Side-chain requirements for a nanobody directed at an archaeal DUF3892 protein

The nanobody examined here covers a patch of β-strands and adjoining loops, including the N-terminal segment, on a DUF3892 domain-containing protein from Archaea. This surface combines tryptophan and leucine side chains with several basic residues. All structures and effects on binding described below are computed by a predictive model, and none is measured.

Target sequence: MAKWADYLISEVKYGKNHLIEEVKFHTDVDGVISEPKMVDRSQIAHNVKNGKTYRIIFHSLKGWKLGNLINVLRVSGDYFIRIDKNKVDRDFLGQIPEF

Starting nanobody sequence: EVQLVESGGGLVQPGGSLRLSCAASGFTSSNYTMGWFRQAPGQEREFVAWILWDYGSTYYSDSAKGRFTISRDNAKNTVYLQMNSLKPEDTGVYFCAKTDYLTRRPDIYDSWGQGTQVTVSS

Predicted starting complex, target first:
């Protein structure tokens, strides 16, 4: 079903301890990237646990450029959301805009 | 520099099958969209299918859906297009292309192969 990913993240707001507070995400509607909506950290982790995919996207004059899929990594009984596989106690979505 | 070389085209009867290959080299990341396009004489290049290189997610044009399958083998740096139930309307030159963007628009693809001819005729 998902053609590029289930959800596409364009911006992030980090909060306490460099953990995601919210992201702006989009969906692919018949090849058109939707207007952004907001979702919090726990909902992202829930969706990934249920098999949904999230991918980073970057806005440019040519449209939306592909970024990495995100991972939900387990570290010492907690989880962290990252674009890499480093098991550290911080979230990290790369060089996307913060709001 | 990304280089793409298509192979596997040929002459086939209606209802037949062909498997196209696209050998790629020069990738500097894994965040690519790889696409197949086709062009009949006197026509603009038409989107057929794309695949996300790192994840393997796919998307098909209406004319390809149900008959064609795009796939890839990351270890061999190769993208495939399995074409089944071929029709005379599928005749044309098939191109492999690469872009960094989520798109079906051929003008946004920045690396192109030379093409391989597919002819469907009795």
């Amino acid at each position: 079903m998902a053609k590029w990913a289930d959800y596409l993240i364009s911006e992030v707001k980090y909060g306490k301890n460099h953990l995601i507070e919210e992201v702006k995400f989009h969906t692919d509607v018949d090849g058109v990237i939707s207007e952004p909506k907001m979702v919090d950290r726990s909902q992202i982790a829930h969706n990934v646990k249920n098999g949904k995919t999230y991918r980073i996207i970057f806005h440019s004059l040519k449209g939306w450029k592909l970024g990495n899929l995100i991972n939900v990594l387990r570290v010492s009984g907690d989880y962290f959301i990252r674009i890499d596989k480093n098991k550290v106690d911080r979230d990290f979505l790369g060089q996307i805009p913060e709001f | 520099e990304v280089q793409l070389v298509e192979s596997g085209g040929g002459l086939v009867q209606p209802g037949g099958s062909l498997r196209l290959s696209c050998a790629a080299s020069g990738f500097t990341s894994s965040n690519y969209t790889m696409g197949w396009f086709r062009q009949a004489p006197g026509q603009e290049r038409e989107f057929v299918a794309w695949i996300l290189w790192d994840y393997g997610s796919t998307y098909y044009s209406d004319s390809a859906k149900g008959r064609f399958t795009i796939s890839r083998d990351n270890a061999k740096n190769t993208v495939y297009l399995q074409m089944n139930s071929l029709k005379p309307e599928d005749t044309g030159v098939y191109f492999c292309a690469k872009t960094d963007y989520l798109t079906r628009r051929p003008d946004i693809y920045d690396s192109w192969g030379q093409g391989t001819q597919v002819t469907v005729s009795s």

Numbering runs sequentially along each chain and follows no antibody scheme. In the starting model, CDR1 reaches target Gly67 and Asn68, CDR2 covers target Trp4 and Arg55, and CDR3 pairs with the target strand spanning Trp64 to Leu66. Each variant carries substitutions in the nanobody and is compared with its parent, the best design so far, termed the current lead.

(1) The variant p.Thr33Leu + p.Thr58Ala is expected to reduce affinity. In the current lead, the two threonines only graze target Leu66 and Lys3, respectively. The variant cannot be placed reliably on the target, and these marginal contacts do not reveal which substitution is responsible.

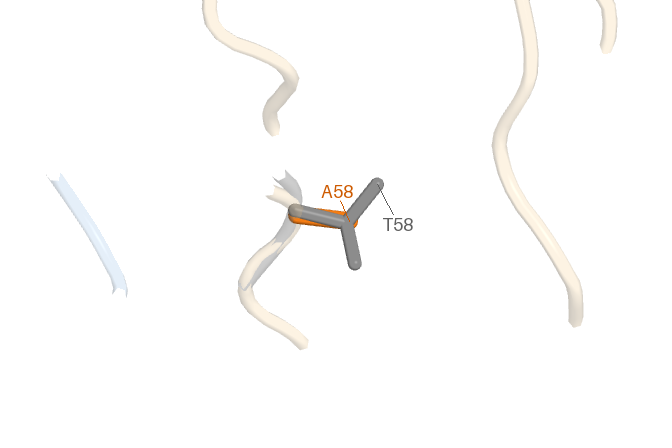
The p.Thr58Ala site overlaid on the current lead's pose, with the old side chain gray and the new one orange; target residues, blue in other close-ups, are too distant to be drawn. Each close-up shows one of several predicted models, with close polar atoms joined by dashes; the description keeps to bonds found in a majority of the models.

(2) Lower affinity is expected for p.Leu102Tyr. This CDR3 leucine rests against target Trp4 and Leu66 and forms a main-chain hydrogen bond with target Trp64. With tyrosine the binding mode becomes uncertain, possibly because its hydroxyl is poorly accommodated in these nonpolar surroundings.

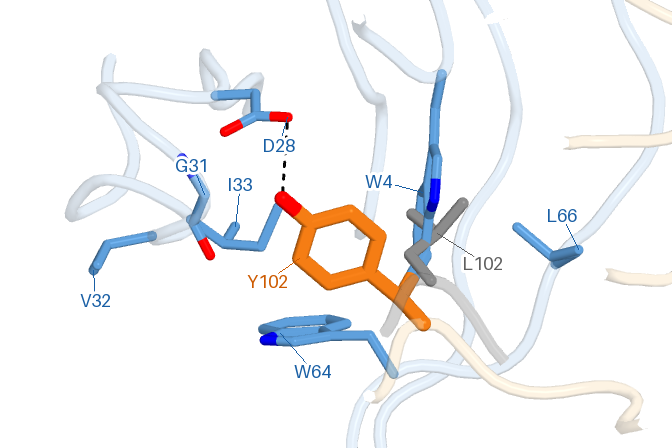
The p.Leu102Tyr site with target residues including Trp4, Trp64 and Leu66.

(3) Together, p.Tyr32Phe + p.Thr33Gln are expected to enhance affinity, and both pass into the current lead. CDR1 position 32 only brushes target Leu66 with either ring. At position 33, the longer glutamine exchanges a similarly faint contact for a hydrogen bond to target Trp4. That bond is a plausible source of the gain, although neither substitution is tested alone.

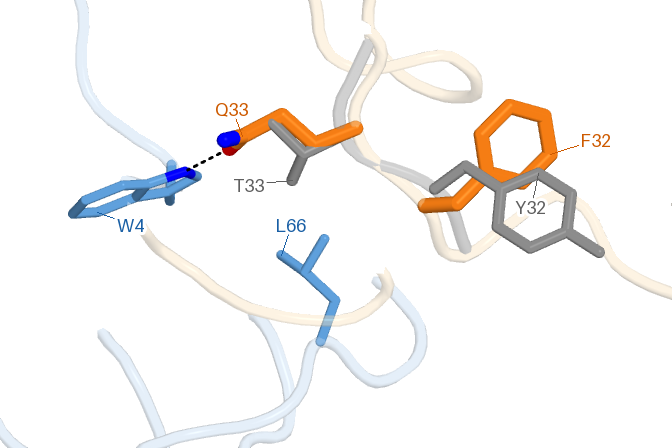
The p.Tyr32Phe + p.Thr33Gln pair with target Trp4 and Leu66.

(4) In CDR2, p.Leu52Asn is expected to reduce affinity sharply. The leucine lies against target Trp4 and Leu66, whereas the asparagine variant finds no dependable orientation. A polar amide is presumably a poor cover for these hydrophobic side chains.

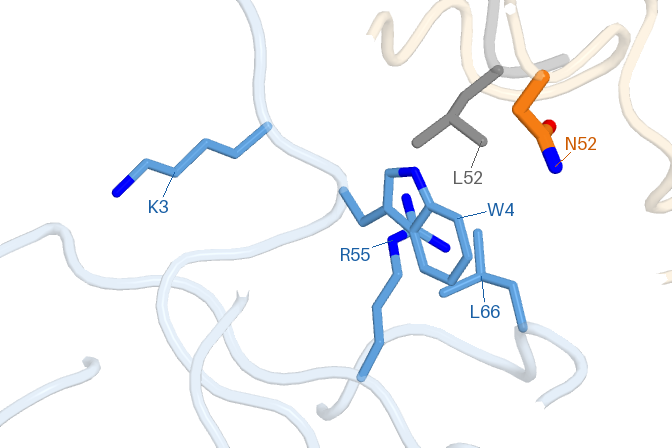
The p.Leu52Asn site with target Lys3, Trp4, Arg55 and Leu66.

(5) With p.Ser57Gly, affinity is expected to stay about the same, so the current lead keeps serine. This CDR2 residue hydrogen-bonds to the backbone of target Lys3, while glycine merely skims target Ala2 and Lys3. The bond appears to bring little net benefit.

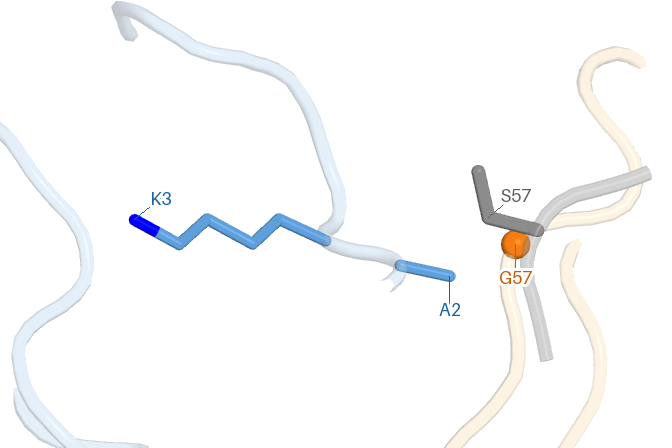
The p.Ser57Gly site with target Ala2 and Lys3.

(6) A large reduction in affinity is expected from p.Leu52Tyr. No reliable complex emerges once the leucine facing target Trp4 and Leu66 becomes a bulky phenol. Taken with the asparagine result, this suggests that the position needs both nonpolar character and moderate size.

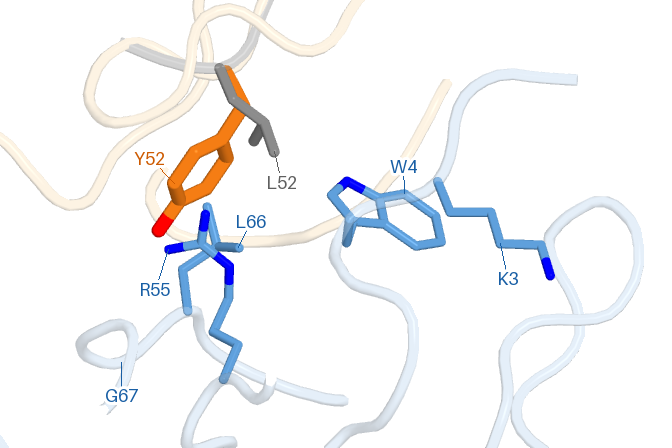
The p.Leu52Tyr variant overlaid on the current lead's pose, with target Lys3, Trp4, Arg55, Leu66 and Gly67.

(7) The CDR3 substitution p.Asp100Phe is expected to leave affinity essentially unchanged and is not retained. Both residues lie along target Lys65 and make the same main-chain hydrogen bond with target Leu66. Since an acid and an aromatic ring serve equally, the backbone probably matters more here than the side chain.

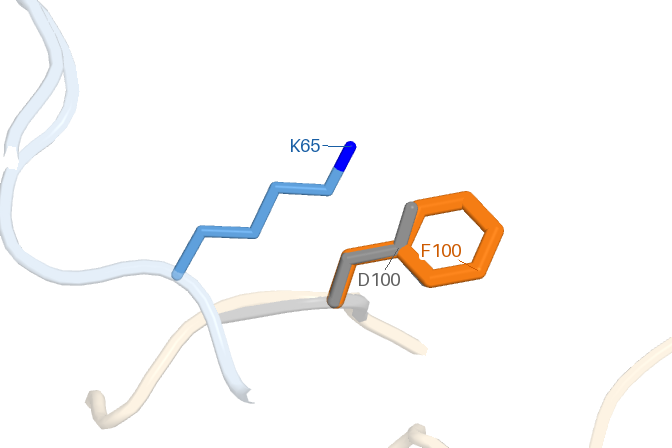
The p.Asp100Phe site with target Lys65.

(8) Combining p.Asp54Ser + p.Tyr55Thr is expected to reduce affinity. At CDR2 position 54, a salt bridge to target Arg55 becomes a hydrogen bond. At position 55, a ring resting on target Thr53 and Leu69 gives way to a threonine that scarcely reaches target Arg55 and Leu69. This variant alone cannot apportion the loss.

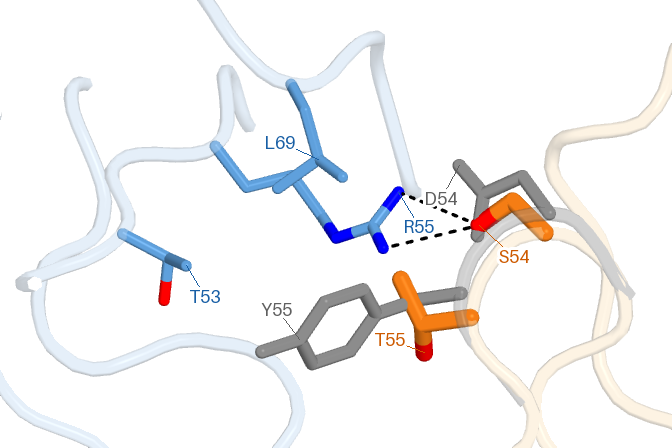
The p.Asp54Ser + p.Tyr55Thr pair with target Thr53, Arg55 and Leu69.

(9) On its own, p.Asp54Gly is expected to reduce affinity greatly. The salt bridge to target Arg55 disappears, and glycine makes no persistent contact in its place. Loss of the charge pair is the simplest explanation, though added loop flexibility may contribute.

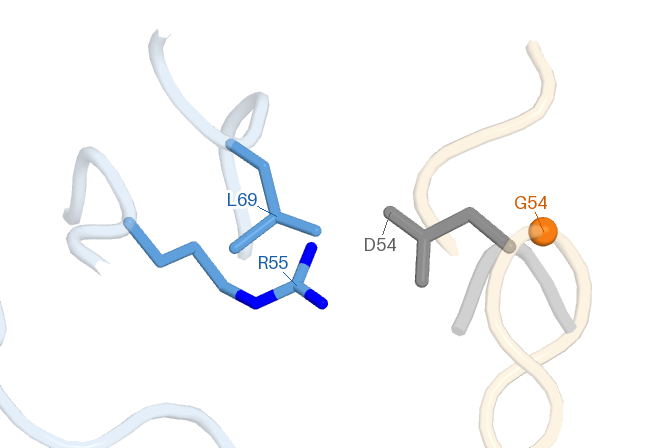
The p.Asp54Gly site with target Arg55 and Leu69.

(10) For p.Phe32Tyr + p.Leu102Asp, a steep fall in affinity is expected, and the model settles on no trustworthy arrangement. The first substitution restores the starting residue at the fringe of target Leu66. The second puts a carboxylate where leucine meets target Trp4 and Leu66. Burying that charge is probably the greater cost, but the effects are not separated.

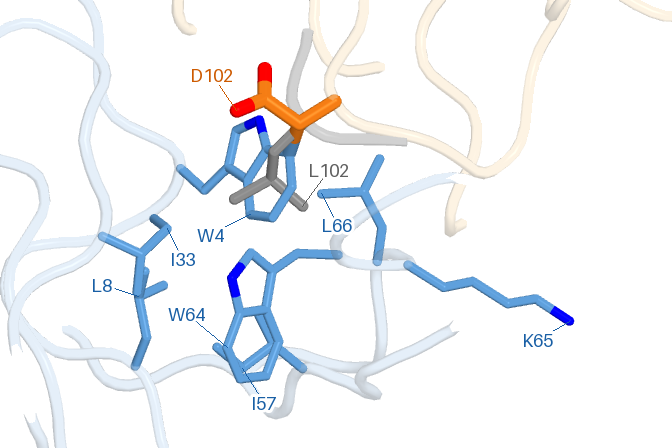
The p.Leu102Asp site with target residues including Trp4, Ile57, Trp64 and Leu66.

(11) The pair p.Thr58Ala + p.Asp107Tyr is expected to reduce affinity severely. In the current lead, nanobody Thr58 lightly touches target Ala2, and CDR3 Asp107 has no lasting partner on the target. The variant's placement is uncertain, and the contacts do not explain the loss.

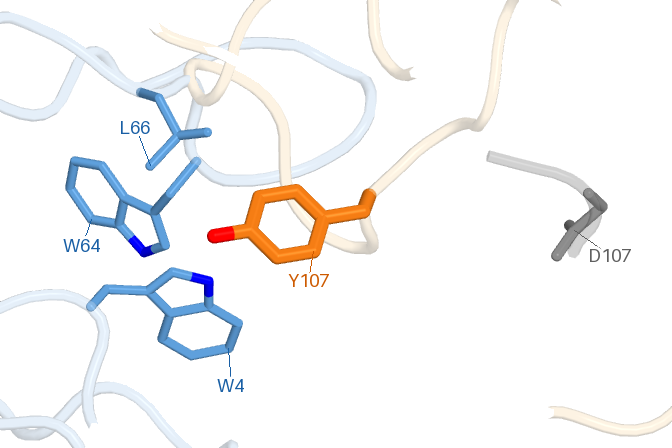
The p.Asp107Tyr site overlaid on the current lead's pose, with target Trp4, Trp64 and Leu66.

(12) Affinity is expected to drop substantially with p.Asn31Asp + p.Asp54Gly. Nanobody Asn31 lies along target Leu66, Gly67 and Asn68 and hydrogen-bonds to the last. Aspartate there instead forms a salt bridge with target Arg55, which position 54 no longer engages. Nanobody Tyr55 and Ile108 also gain contacts with target Trp4 and Lys62, respectively. An acid supplied from CDR1 apparently cannot replace the one in CDR2.

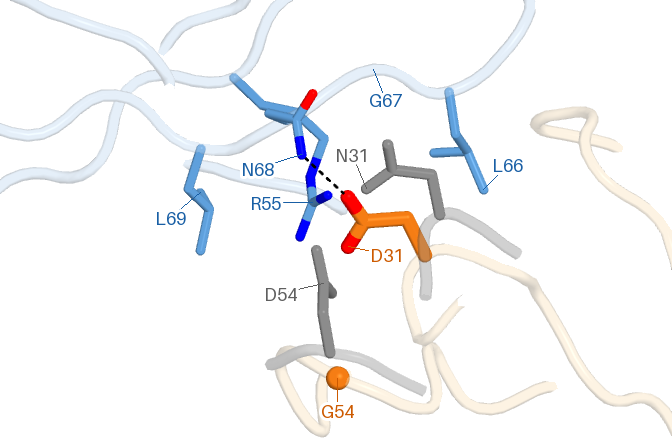
The p.Asn31Asp + p.Asp54Gly pair with target Arg55 and Leu66 to Leu69.

(13) Alone, p.Tyr55Thr is expected to enhance affinity, and this variant becomes the current lead. Threonine gives up the ring's contacts with target Thr53 and Leu69 and only grazes target Arg55 and Leu69, while CDR3 Ile108 comes to rest on target Lys62. The local contacts do not explain the gain, though a smaller residue may let the nanobody seat better. The loss in variant 8 now points to p.Asp54Ser.

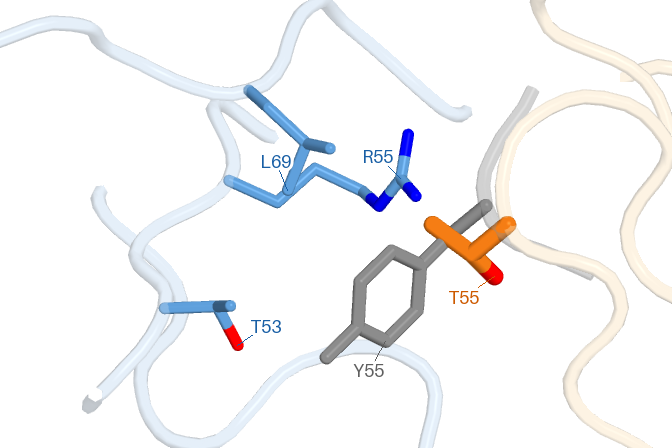
The p.Tyr55Thr site with target Thr53, Arg55 and Leu69.

(14) In CDR3, p.Tyr101Thr is expected to reduce affinity. The tyrosine spreads across target Lys62, Gly63, Trp64 and Lys65, where a loop enters a strand, but threonine reaches only the glycine. A broad ring seems better suited to covering this stretch.

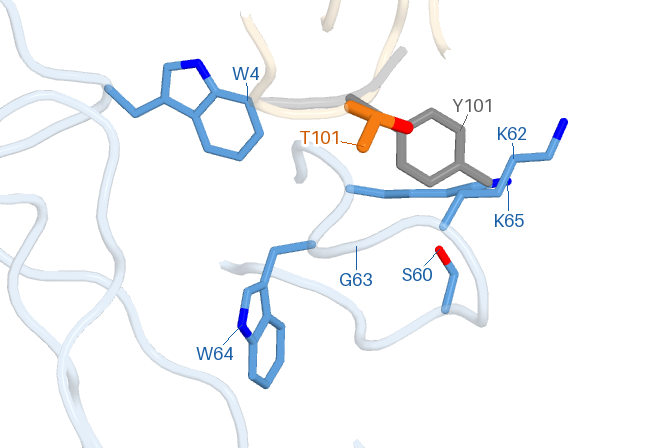
The p.Tyr101Thr site with target Trp4, Ser60 and Lys62 to Lys65.

(15) Reduced affinity is expected for p.Asp54Glu. Both acids form a salt bridge with target Arg55, so the contacts alone do not account for the difference. The additional methylene may worsen the geometry of the pair or raise the cost of ordering the side chain.

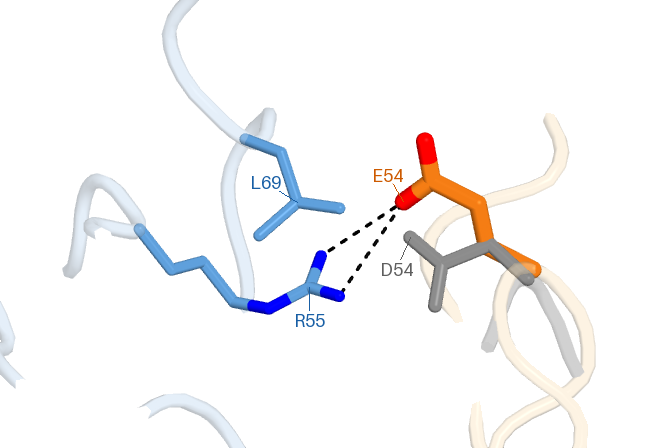
The p.Asp54Glu site with target Arg55 and Leu69.

(16) The variant p.Asp54Ser + p.Thr55Asn is expected to reduce affinity. Serine again replaces the salt bridge to target Arg55 with a hydrogen bond. Asparagine, unlike the loosely engaged threonine, bonds to the backbone of target Trp4, and nanobody Asn31 gains a hydrogen bond to target Arg55. These additions seem insufficient to offset the missing charge pair.

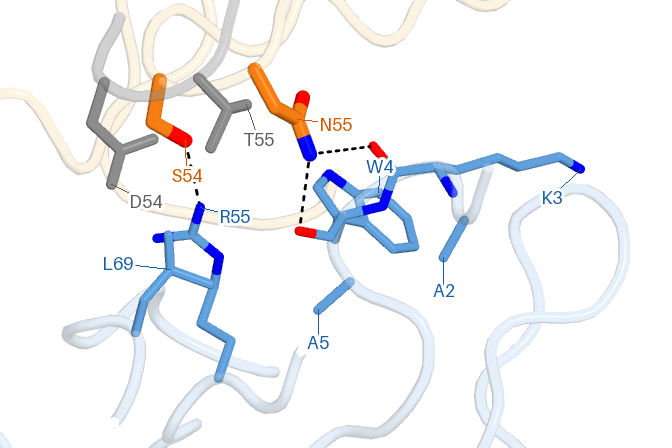
The p.Asp54Ser + p.Thr55Asn pair with target residues including Trp4, Arg55 and Leu69.

(17) No appreciable change in affinity is expected from p.Leu102Phe, and leucine is kept. The main-chain bond to target Trp64 and the contact with target Trp4 persist, but packing shifts from target Trp64 and Leu66 to target Asp28, Gly31 and Ile33. Nanobody Asn31 also loses contact with target Gly67. Tolerance of this ring suggests that the hydroxyl is what penalizes tyrosine in variant 2.

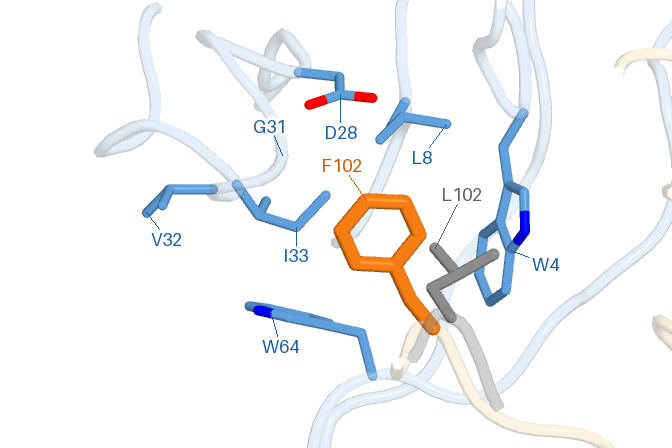
The p.Leu102Phe site with target residues including Trp4, Asp28, Gly31, Ile33 and Trp64.

(18) The substitution p.Asp54Tyr is expected to reduce affinity sharply. It removes the carboxylate that pairs with target Arg55, and no convincing complex is obtained. A large neutral ring presumably offers neither the charge nor the fit of aspartate.

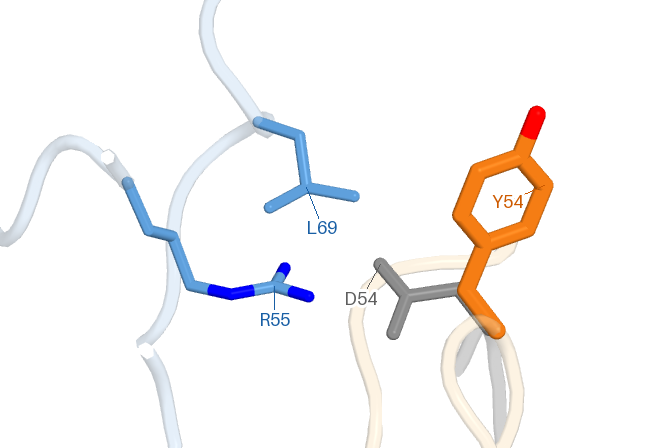
The p.Asp54Tyr site with target Arg55 and Leu69.

(19) Applied to the current lead, p.Ser57Gly is expected to enhance affinity and is retained. Serine now only brushes target Lys3, without the hydrogen bond it made in the parent of variant 5, and glycine has no stable contact. The contacts do not explain the gain, but glycine may ease the CDR2 conformation, a benefit that could show once there is no bond to forfeit.

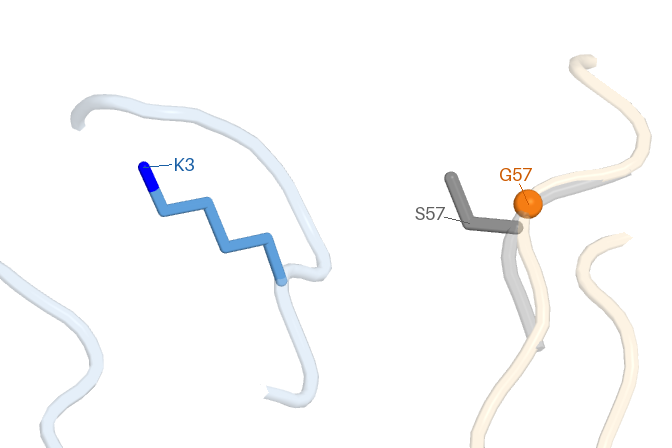
The p.Ser57Gly site with target Lys3.

The best design overall is variant 19, which carries p.Tyr32Phe + p.Thr33Gln + p.Tyr55Thr + p.Ser57Gly. It is expected to have much higher affinity than the starting nanobody, and its interface is predicted with moderate confidence.

Final nanobody sequence: EVQLVESGGGLVQPGGSLRLSCAASGFTSSNFQMGWFRQAPGQEREFVAWILWDTGGTYYSDSAKGRFTISRDNAKNTVYLQMNSLKPEDTGVYFCAKTDYLTRRPDIYDSWGQGTQVTVSS

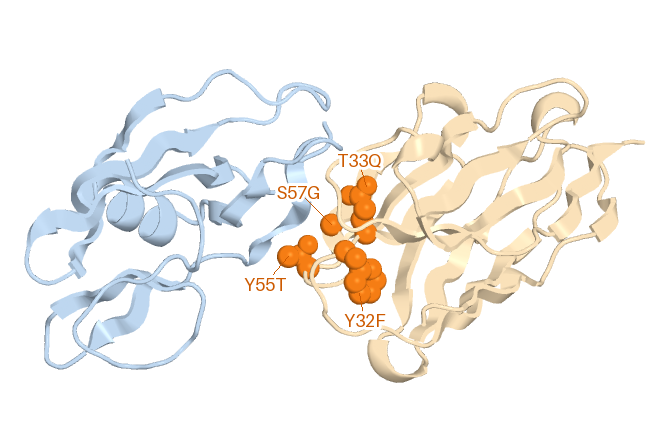
The whole final complex, with the target pale blue, the nanobody pale orange and the side chains that differ from the start as orange spheres.

For this target, the predictions favor a nonpolar center flanked by well-placed polar groups. Nanobody Trp50, Leu52 and Leu102 cover target Trp4, and both leucines also meet target Leu66. Leucine is preferred at position 52, while position 102 accepts leucine or phenylalanine. Target Arg55 is best served by the short acidic side chain of nanobody Asp54. In CDR3, positions 100 and 102 pair with the target strand through their backbones, with either aspartate or phenylalanine tolerated at 100, and Tyr101 supplies a broad ring across the adjoining loop.

Around this center, the predictions favor nanobody Phe32 together with Gln33, which hydrogen-bonds to target Trp4, as well as threonine at 55 and, in that background, glycine at 57. They disfavor polar or oversized residues at 52, a hydroxyl or negative charge at 102, a small residue at 101, and every tested replacement of Asp54, including one that preserves its charge.